Side-chain replacements in a nanobody against UPF0102 protein GGQ98_001328

This site on the alphaproteobacterial UPF0102 protein GGQ98_001328 poses a mixed chemical problem. A binder meets a largely nonpolar helix, a strand with backbone groups available for hydrogen bonding, and loops carrying both positive and negative charges. The structures and binding effects described here, however plausible, are computed predictions and not measurements.

Target sequence: MKRQAAERHGRRAERIAALWLKLKGYRILGQRIRTPAGEIDIVARRGRLLAFVEVKARNSDLDASAALEPARLRRVTRAANLVLGRYIAGCDGARIDALVISKGRLPRHFEGVVDGDWA

Starting nanobody: QVQLVESGGGLVQAGGSLRLSCAASGFIGSGYWMAWFRRAPGKEREFVAAINWDGSIIFYTDSVKGRFTISRDHAKNTVSLQMNSLRPEDTAVYYCATLRIGMDKFYWGQGTRVTVSA

A model of the two together, with the target as the first chain:
Amino acid sequence: MKRQAAERHGRRAERIAALWLKLKGYRILGQRIRTPAGEIDIVARRGRLLAFVEVKARNSDLDASAALEPARLRRVTRAANLVLGRYIAGCDGARIDALVISKGRLPRHFEGVVDGDWA
Amino acid sequence: QVQLVESGGGLVQAGGSLRLSCAASGFIGSGYWMAWFRRAPGKEREFVAAINWDGSIIFYTDSVKGRFTISRDHAKNTVSLQMNSLRPEDTAVYYCATLRIGMDKFYWGQGTRVTVSA
Repeated sequence: MKRQAAERHGRRAERIAALWLKLKGYRILGQRIRTPAGEIDIVARRGRLLAFVEVKARNSDLDASAALEPARLRRVTRAANLVLGRYIAGCDGARIDALVISKGRLPRHFEGVVDGDWA
Repeated sequence: QVQLVESGGGLVQAGGSLRLSCAASGFIGSGYWMAWFRRAPGKEREFVAAINWDGSIIFYTDSVKGRFTISRDHAKNTVSLQMNSLRPEDTAVYYCATLRIGMDKFYWGQGTRVTVSA
């Protein structure tokens, strides 16, 4: 019961996120992409930039920055890196984004939440 | 800084083979991909093949599947593209690229020219 309700809530948030991205000019390349390192919520591109988008549903704006938990972002990064070659056609760069969906508020889109420069 | 140098381009008859090589210098780190792209005269650059850092995952564009093979030697920081059964439409400048998540732009080599004559 609780698990199914949470899953429906998460799928609704992902649909809202996909619509928001389309309104911002992104083309959706895939949703709920499974990898050995976990699931990627949305794969999208705008122009020549590929974005792997982590979608988070929250009840409060106070938790918006907390949706960017380092361990979760590392897992999403590993998952994205496993499938990067599948989606890079036509792109010159790739990033990890977070998109926070809150009840009664517009989505908050955090672009490039994982820095690729290790030096 | 990362530097990529392609080699192995040239002139070949249709049905022939070529092997391209790309040597990477500098530290790239773990979690990166190596890829081949190509640009035919008057056309936009298109994806050819990609291989991840440990060689376990490989992608090809449809038009080269079964004819081209990408491989890498991680210890030597090289990636190769074996091109068999070449066709005139494979004529292009071939570019090596390296990329990883979080980069605004990929690193690109200068390119090596492949010409396939009828």

Numbering runs sequentially along each chain, with no antibody scheme. At the start, binder Trp33 and CDR2 lie against the target helix, while binder Gly102, Met103 and Phe106 in CDR3 make backbone hydrogen bonds with target Ala94 and Asp92. Each step changes the current lead, the best design so far, and is judged against it.

Step 1. The predicted outcome of Phe27Arg is a gain in binding. Neither side chain at this CDR1 position holds a steady contact with the target, and binder Ile101 loses its contact with target Arg95, so the contacts do not explain the gain. Arg27 is carried forward.

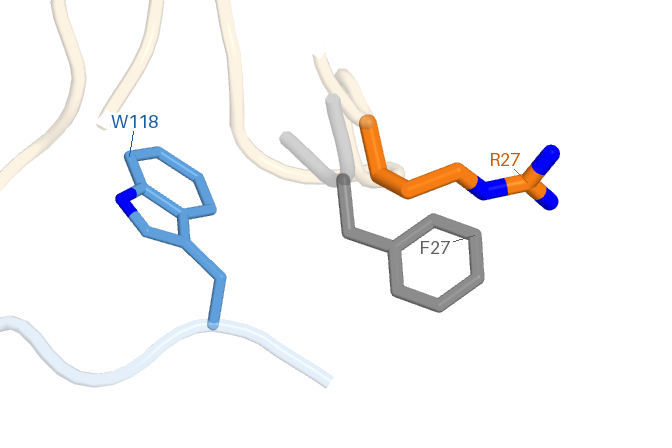
Phe27Arg with target Trp118, showing the old side chain in gray, the new one in orange and the target in blue. These views use one predicted model apiece and draw its polar contacts as dashes; the text goes by what most predictions agree on, which may be fewer bonds.

Step 2. Checked in silico, Met103Arg with Asp104Ser looks like a large downgrade. In the current lead, the Met103 backbone pairs with target Ala94, and Asp104 only grazes target Leu49, Asp92 and Gly93. The variant cannot be placed reliably on the target, and neither CDR3 replacement can be blamed alone. Both are dropped.

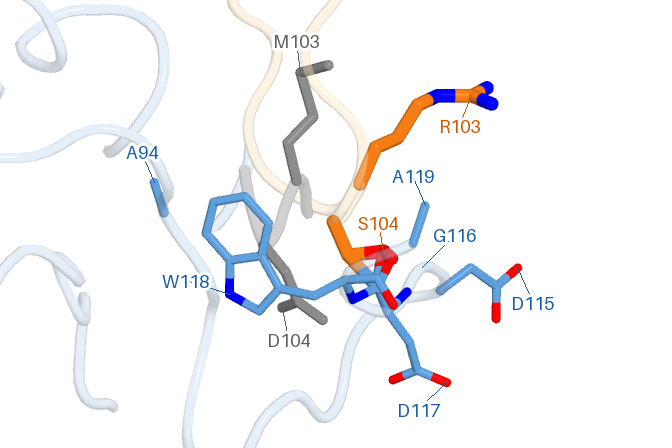
Met103Arg and Asp104Ser with target Ala94 and the stretch from Asp115 to Ala119.

Step 3. Following Asn52Phe, the modelled complex shows improved binding. The CDR2 asparagine has no stable partner, whereas the phenyl ring rests against target Asn81. Covering more of the helix probably outweighs the hydrogen bond that binder Trp33 loses to that residue's backbone. Phe52 joins the current lead.

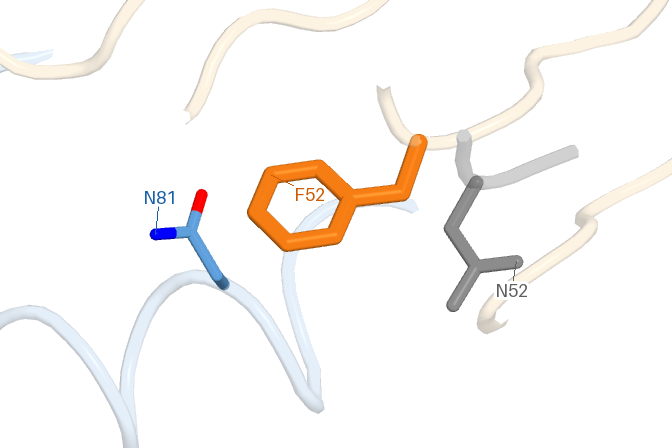
Asn52Phe with target Asn81.

Step 4. With Ile57Leu, the binder's predicted hold on the target is essentially unchanged. Both isomers touch target Leu82 from CDR2, suggesting that this nonpolar contact tolerates either branching pattern. An added backbone hydrogen bond between binder Gly102 and target Gly116 brings no clear benefit. Ile57 stays.

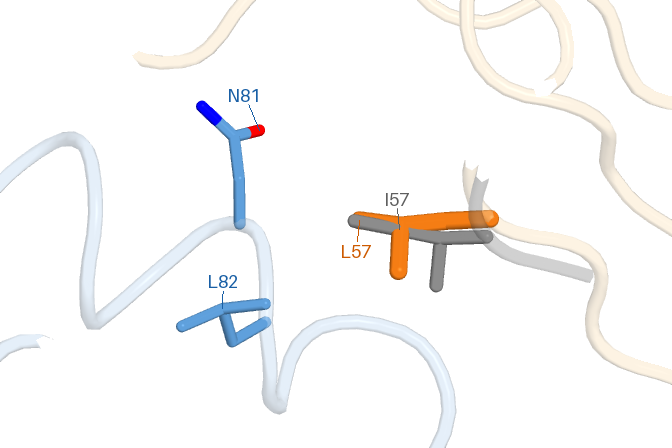
Ile57Leu with target Asn81 and Leu82.

Step 5. The computed outcome of Lys105Ala is no real change in binding. The CDR3 lysine only brushes target Asp92, and alanine similarly skims target Asp92 and Gly93. The positive charge seems to contribute little despite the nearby acid. Lys105 stays.

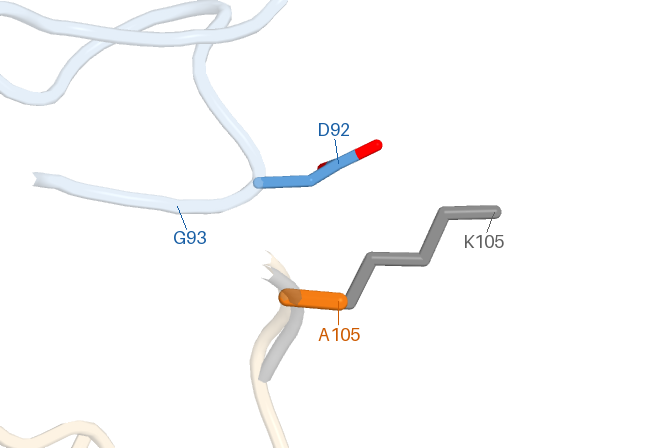
Lys105Ala with target Asp92 and Gly93.

Step 6. In silico, Phe106Arg looks like a downgrade. The CDR3 ring lies across target Ile88, Asp92 and Gly93. Arginine keeps the backbone pairing with target Asp92, adds a salt bridge to it and hydrogen bonds to the backbone of target Ile88 and Cys91, but it also approaches the positive charge of target Arg48. Lost ring packing and repulsion plausibly cost more than the polar bonds return. Phe106 stays.

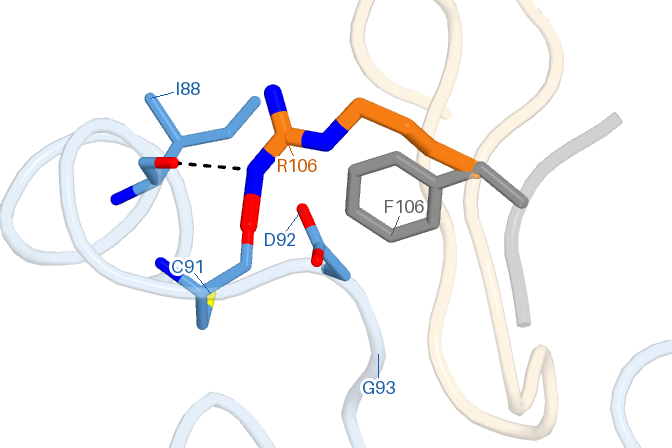
Phe106Arg with target Ile88, Cys91, Asp92 and Gly93.

Step 7. Following Gly102Lys, predicted binding is severely impaired. Glycine pairs its backbone with target Ala94, while the lysine variant yields no trustworthy binding arrangement. A long, charged side chain may not fit where the two backbones meet. Gly102 stays.

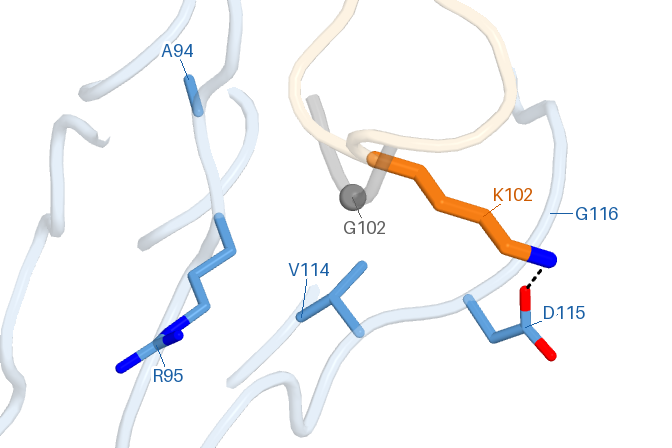
Gly102Lys with target Ala94, Arg95 and Val114 to Gly116.

Step 8. With Phe52Asp, the binder's modelled hold loosens sharply. The ring's contact with target Asn81 disappears, and aspartate finds no lasting partner. Beyond leaving the helix less covered, an unpaired carboxylate may be costly to shield from water. The binder keeps Phe52.

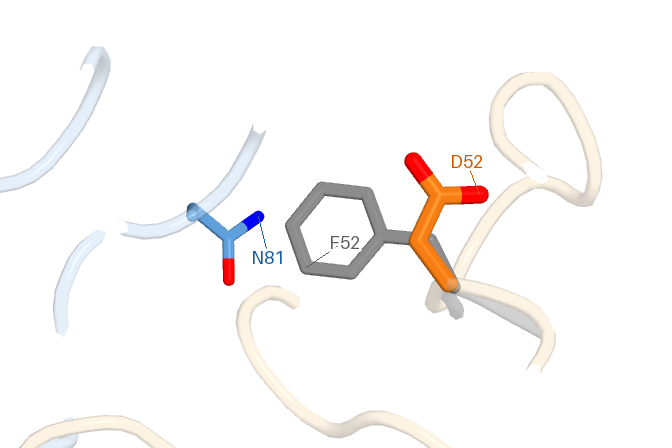
Phe52Asp with target Asn81.

Step 9. The predicted outcome of Phe59Met is a loss of binding. The CDR2 ring covers target Val83 and Gly85, whereas methionine meets target Leu84 and Gly85. Glycine leaves a flat patch on a helix, which a rigid ring probably covers better than a flexible chain does. Phe59 stays.

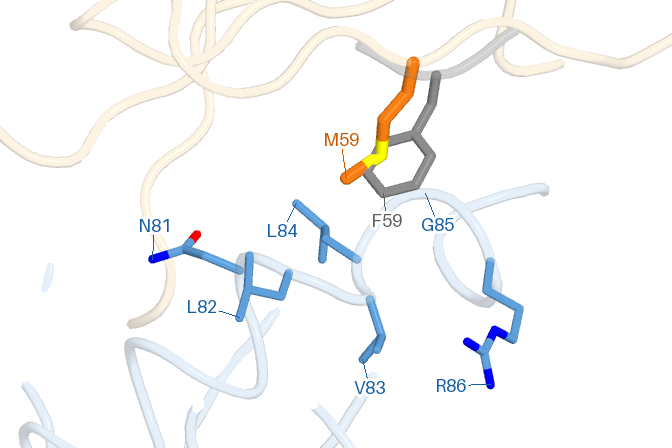
Phe59Met with target residues Asn81 to Arg86.

Step 10. Checked computationally, Gly102Gln looks like a downgrade. Glutamine reaches target Val114, but binder positions 102 and 103 both lose their backbone hydrogen bonds to target Ala94. The side-chain contact appears to be a poor trade for that pairing. Gly102 stays.

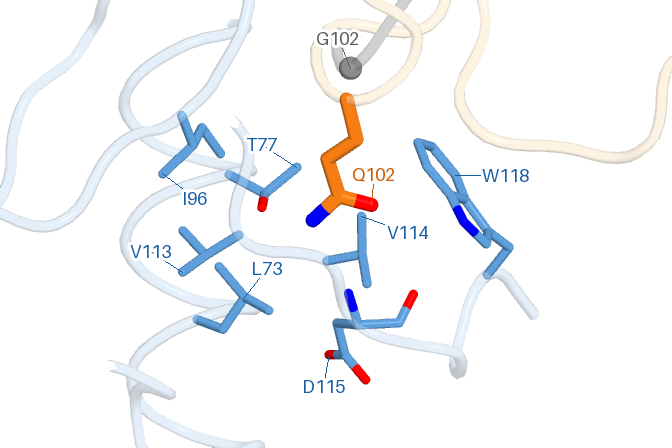
Gly102Gln with target residues including Ile96, Val114 and Trp118.

Step 11. Following Leu99Phe and Asp104Glu together, the modelled complex shows improved binding. Both original CDR3 residues make only glancing contacts. Phe99 now sits against target Leu84, and Glu104, one methylene longer than aspartate, lies along target Arg95 and forms a salt bridge with it. Binder Ile101 gives up contact with target Ala94 and Arg95. Extra reach may help at both replaced positions, but their contributions cannot be separated. Both replacements enter the current lead.

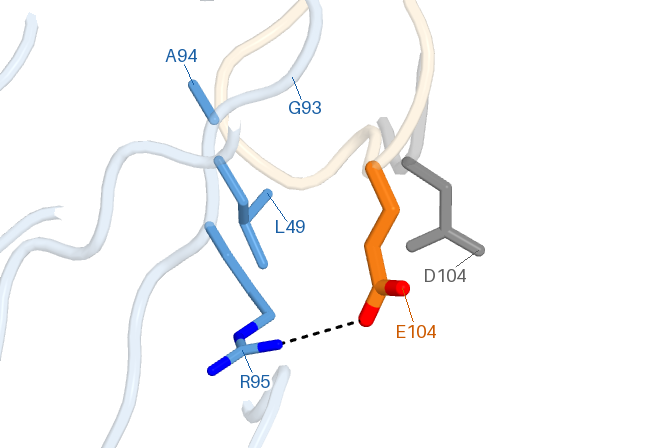
Asp104Glu with target Leu49, Gly93, Ala94 and Arg95.

Step 12. With Phe59Ser and Gly102Arg, the predicted hold loosens. Serine scarcely reaches target Gly85, where the ring spans target Val83 to Gly85. Arginine meets target Ile96 but lacks glycine's backbone bond to target Ala94, and binder Val2 and Tyr32 come away from target Trp118. Either replacement could be responsible, and neither is kept.

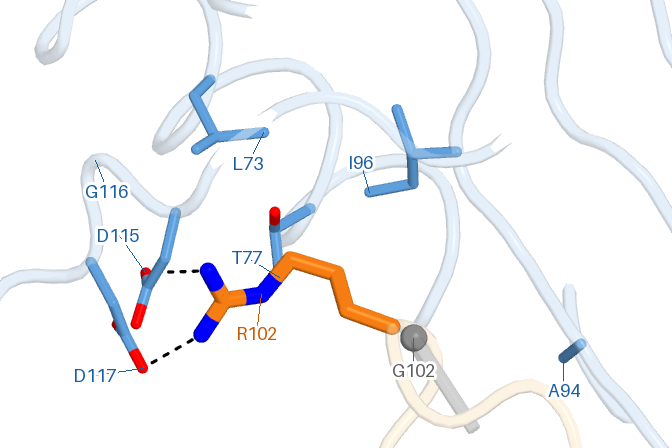
Gly102Arg with target residues including Ala94, Ile96 and Gly116.

Step 13. The computed outcome of Ile101Ser is a large loss of binding. This CDR3 isoleucine nestles between helix and strands, among target Phe52, Ala80, Asn81, Leu84 and Ile96. Serine offers only a hydrogen bond to target Asn81, probably leaving a mostly nonpolar pocket unfilled. Ile101 stays.

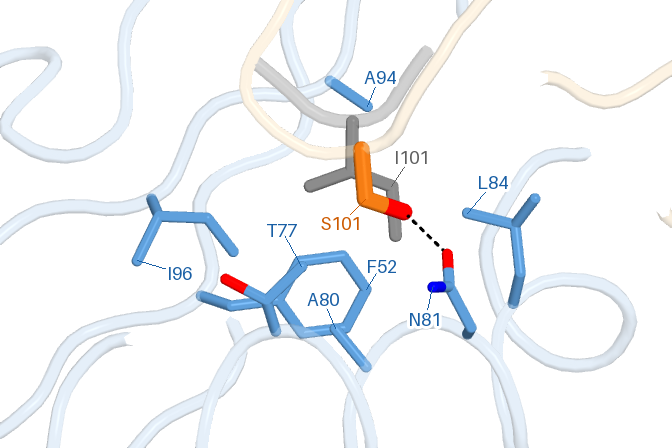
Ile101Ser with target residues including Phe52, Ala80, Asn81, Leu84 and Ile96.

Step 14. In silico, Phe59Gly looks like a downgrade. Removing the side chain ends its contact with target Val83, Leu84 and Gly85, and the salt bridge from binder Glu44 to target Arg48 also goes. A new contact between binder Phe37 and target Ile88 apparently cannot make up for this. As with methionine, the helix seems to prefer the ring, which stays.

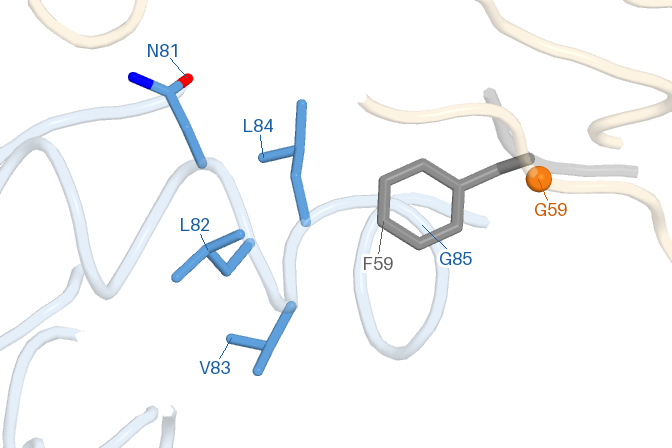
Phe59Gly with target residues Asn81 to Gly85.

Step 15. Following Phe106Ser, the modelled complex shows greatly impaired binding. Serine retains neither the ring's packing against target Ile88 and Asp92 to Ala94 nor the backbone bond to target Asp92. Binder Gly102 and Met103 also unpair from target Ala94. Since arginine here preserves the backbone bonds and costs less, a large side chain may help hold CDR3 in register. Phe106 stays.

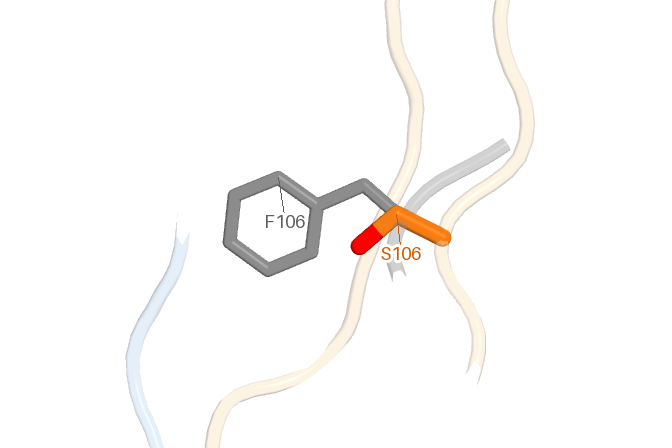
Phe106Ser with the old binder overlaid on the new pose and no target residue near enough to draw.

Step 16. With Gly102Ser, the computed hold loosens. Like glutamine, serine touches target Val114 while binder positions 102 and 103 lose their pairing with target Ala94. New backbone bonds, from binder Ile101 to target Arg95 and binder Glu104 to target Ala94, suggest that even a small side chain shifts the loop into a less favorable register. Gly102 stays.

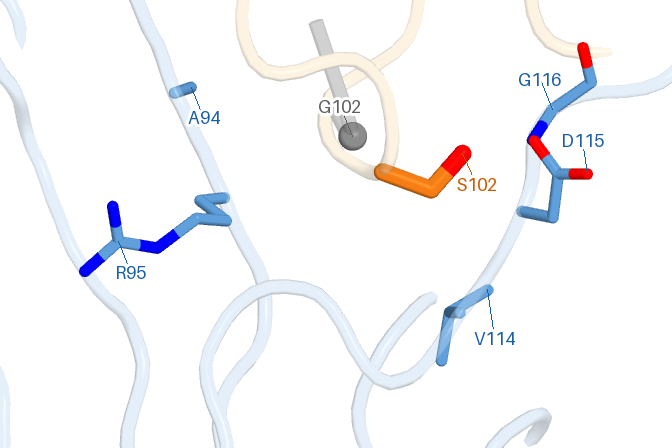
Gly102Ser with target Ala94, Arg95 and Val114 to Gly116.

Step 17. The predicted outcome of Arg100Gln is a loss of binding. The CDR3 arginine hydrogen bonds to the backbone of target Gly116 and Asp117 and leans on target Trp118. Glutamine keeps the tryptophan contact and bonds to target Asp117 and Trp118, but binder Met103, Glu104 and Phe106 each lose some packing. Arginine's length and charge may better suit this acidic target loop. Arg100 stays.

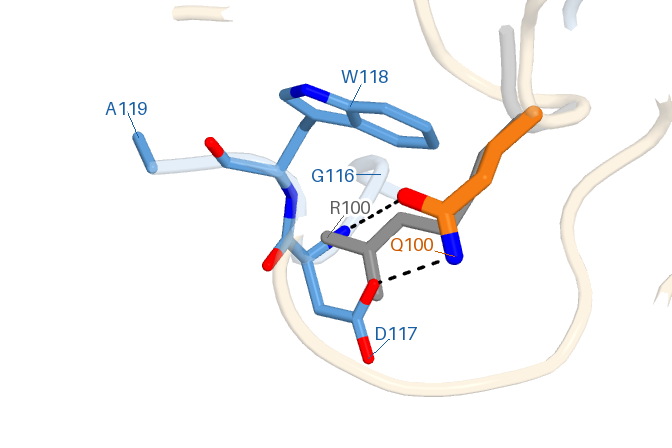
Arg100Gln with target Gly116, Asp117, Trp118 and Ala119.

The best design overall comes from step 11 and carries Phe27Arg, Asn52Phe, Leu99Phe and Asp104Glu. It is predicted to bind far better than the start, though confidence in its modelled interface is only moderate.

Final nanobody: QVQLVESGGGLVQAGGSLRLSCAASGRIGSGYWMAWFRRAPGKEREFVAAIFWDGSIIFYTDSVKGRFTISRDHAKNTVSLQMNSLRPEDTAVYYCATFRIGMEKFYWGQGTRVTVSA

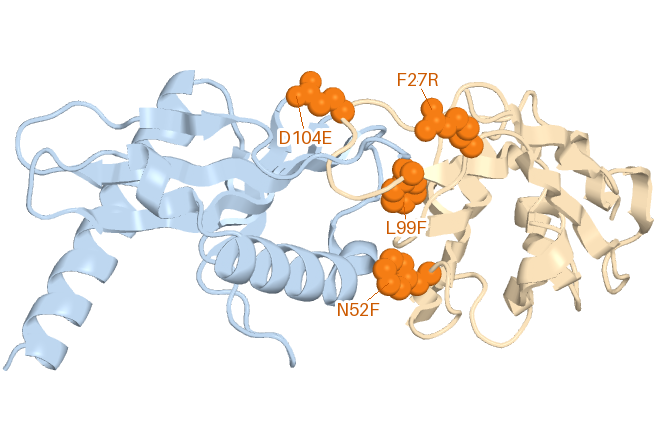
The whole final complex, with the target in pale blue, the binder in pale orange and the side chains that differ from the start as orange spheres.

For this target, the predictions favor a CDR3 that pairs its backbone with target Asp92 and Ala94 and anchors itself with nonpolar side chains. On the binder, that means isoleucine at 101 to fill the pocket, glycine at 102 for close approach and phenylalanine at 106. They also favor rings at binder positions 52 and 59 over the helix, and arginine at 100 beside target Trp118. Binder Phe99 and Glu104 are favored as a pair, reaching target Leu84 and Arg95, while binder Arg27 helps for no evident structural reason. Leucine at binder position 57 and alanine at 105 are tolerated.

The predictions argue against adding a side chain at binder position 102, combining Arg103 with Ser104, or exchanging the nonpolar anchors for small or charged residues, even when the exchange brings new hydrogen bonds.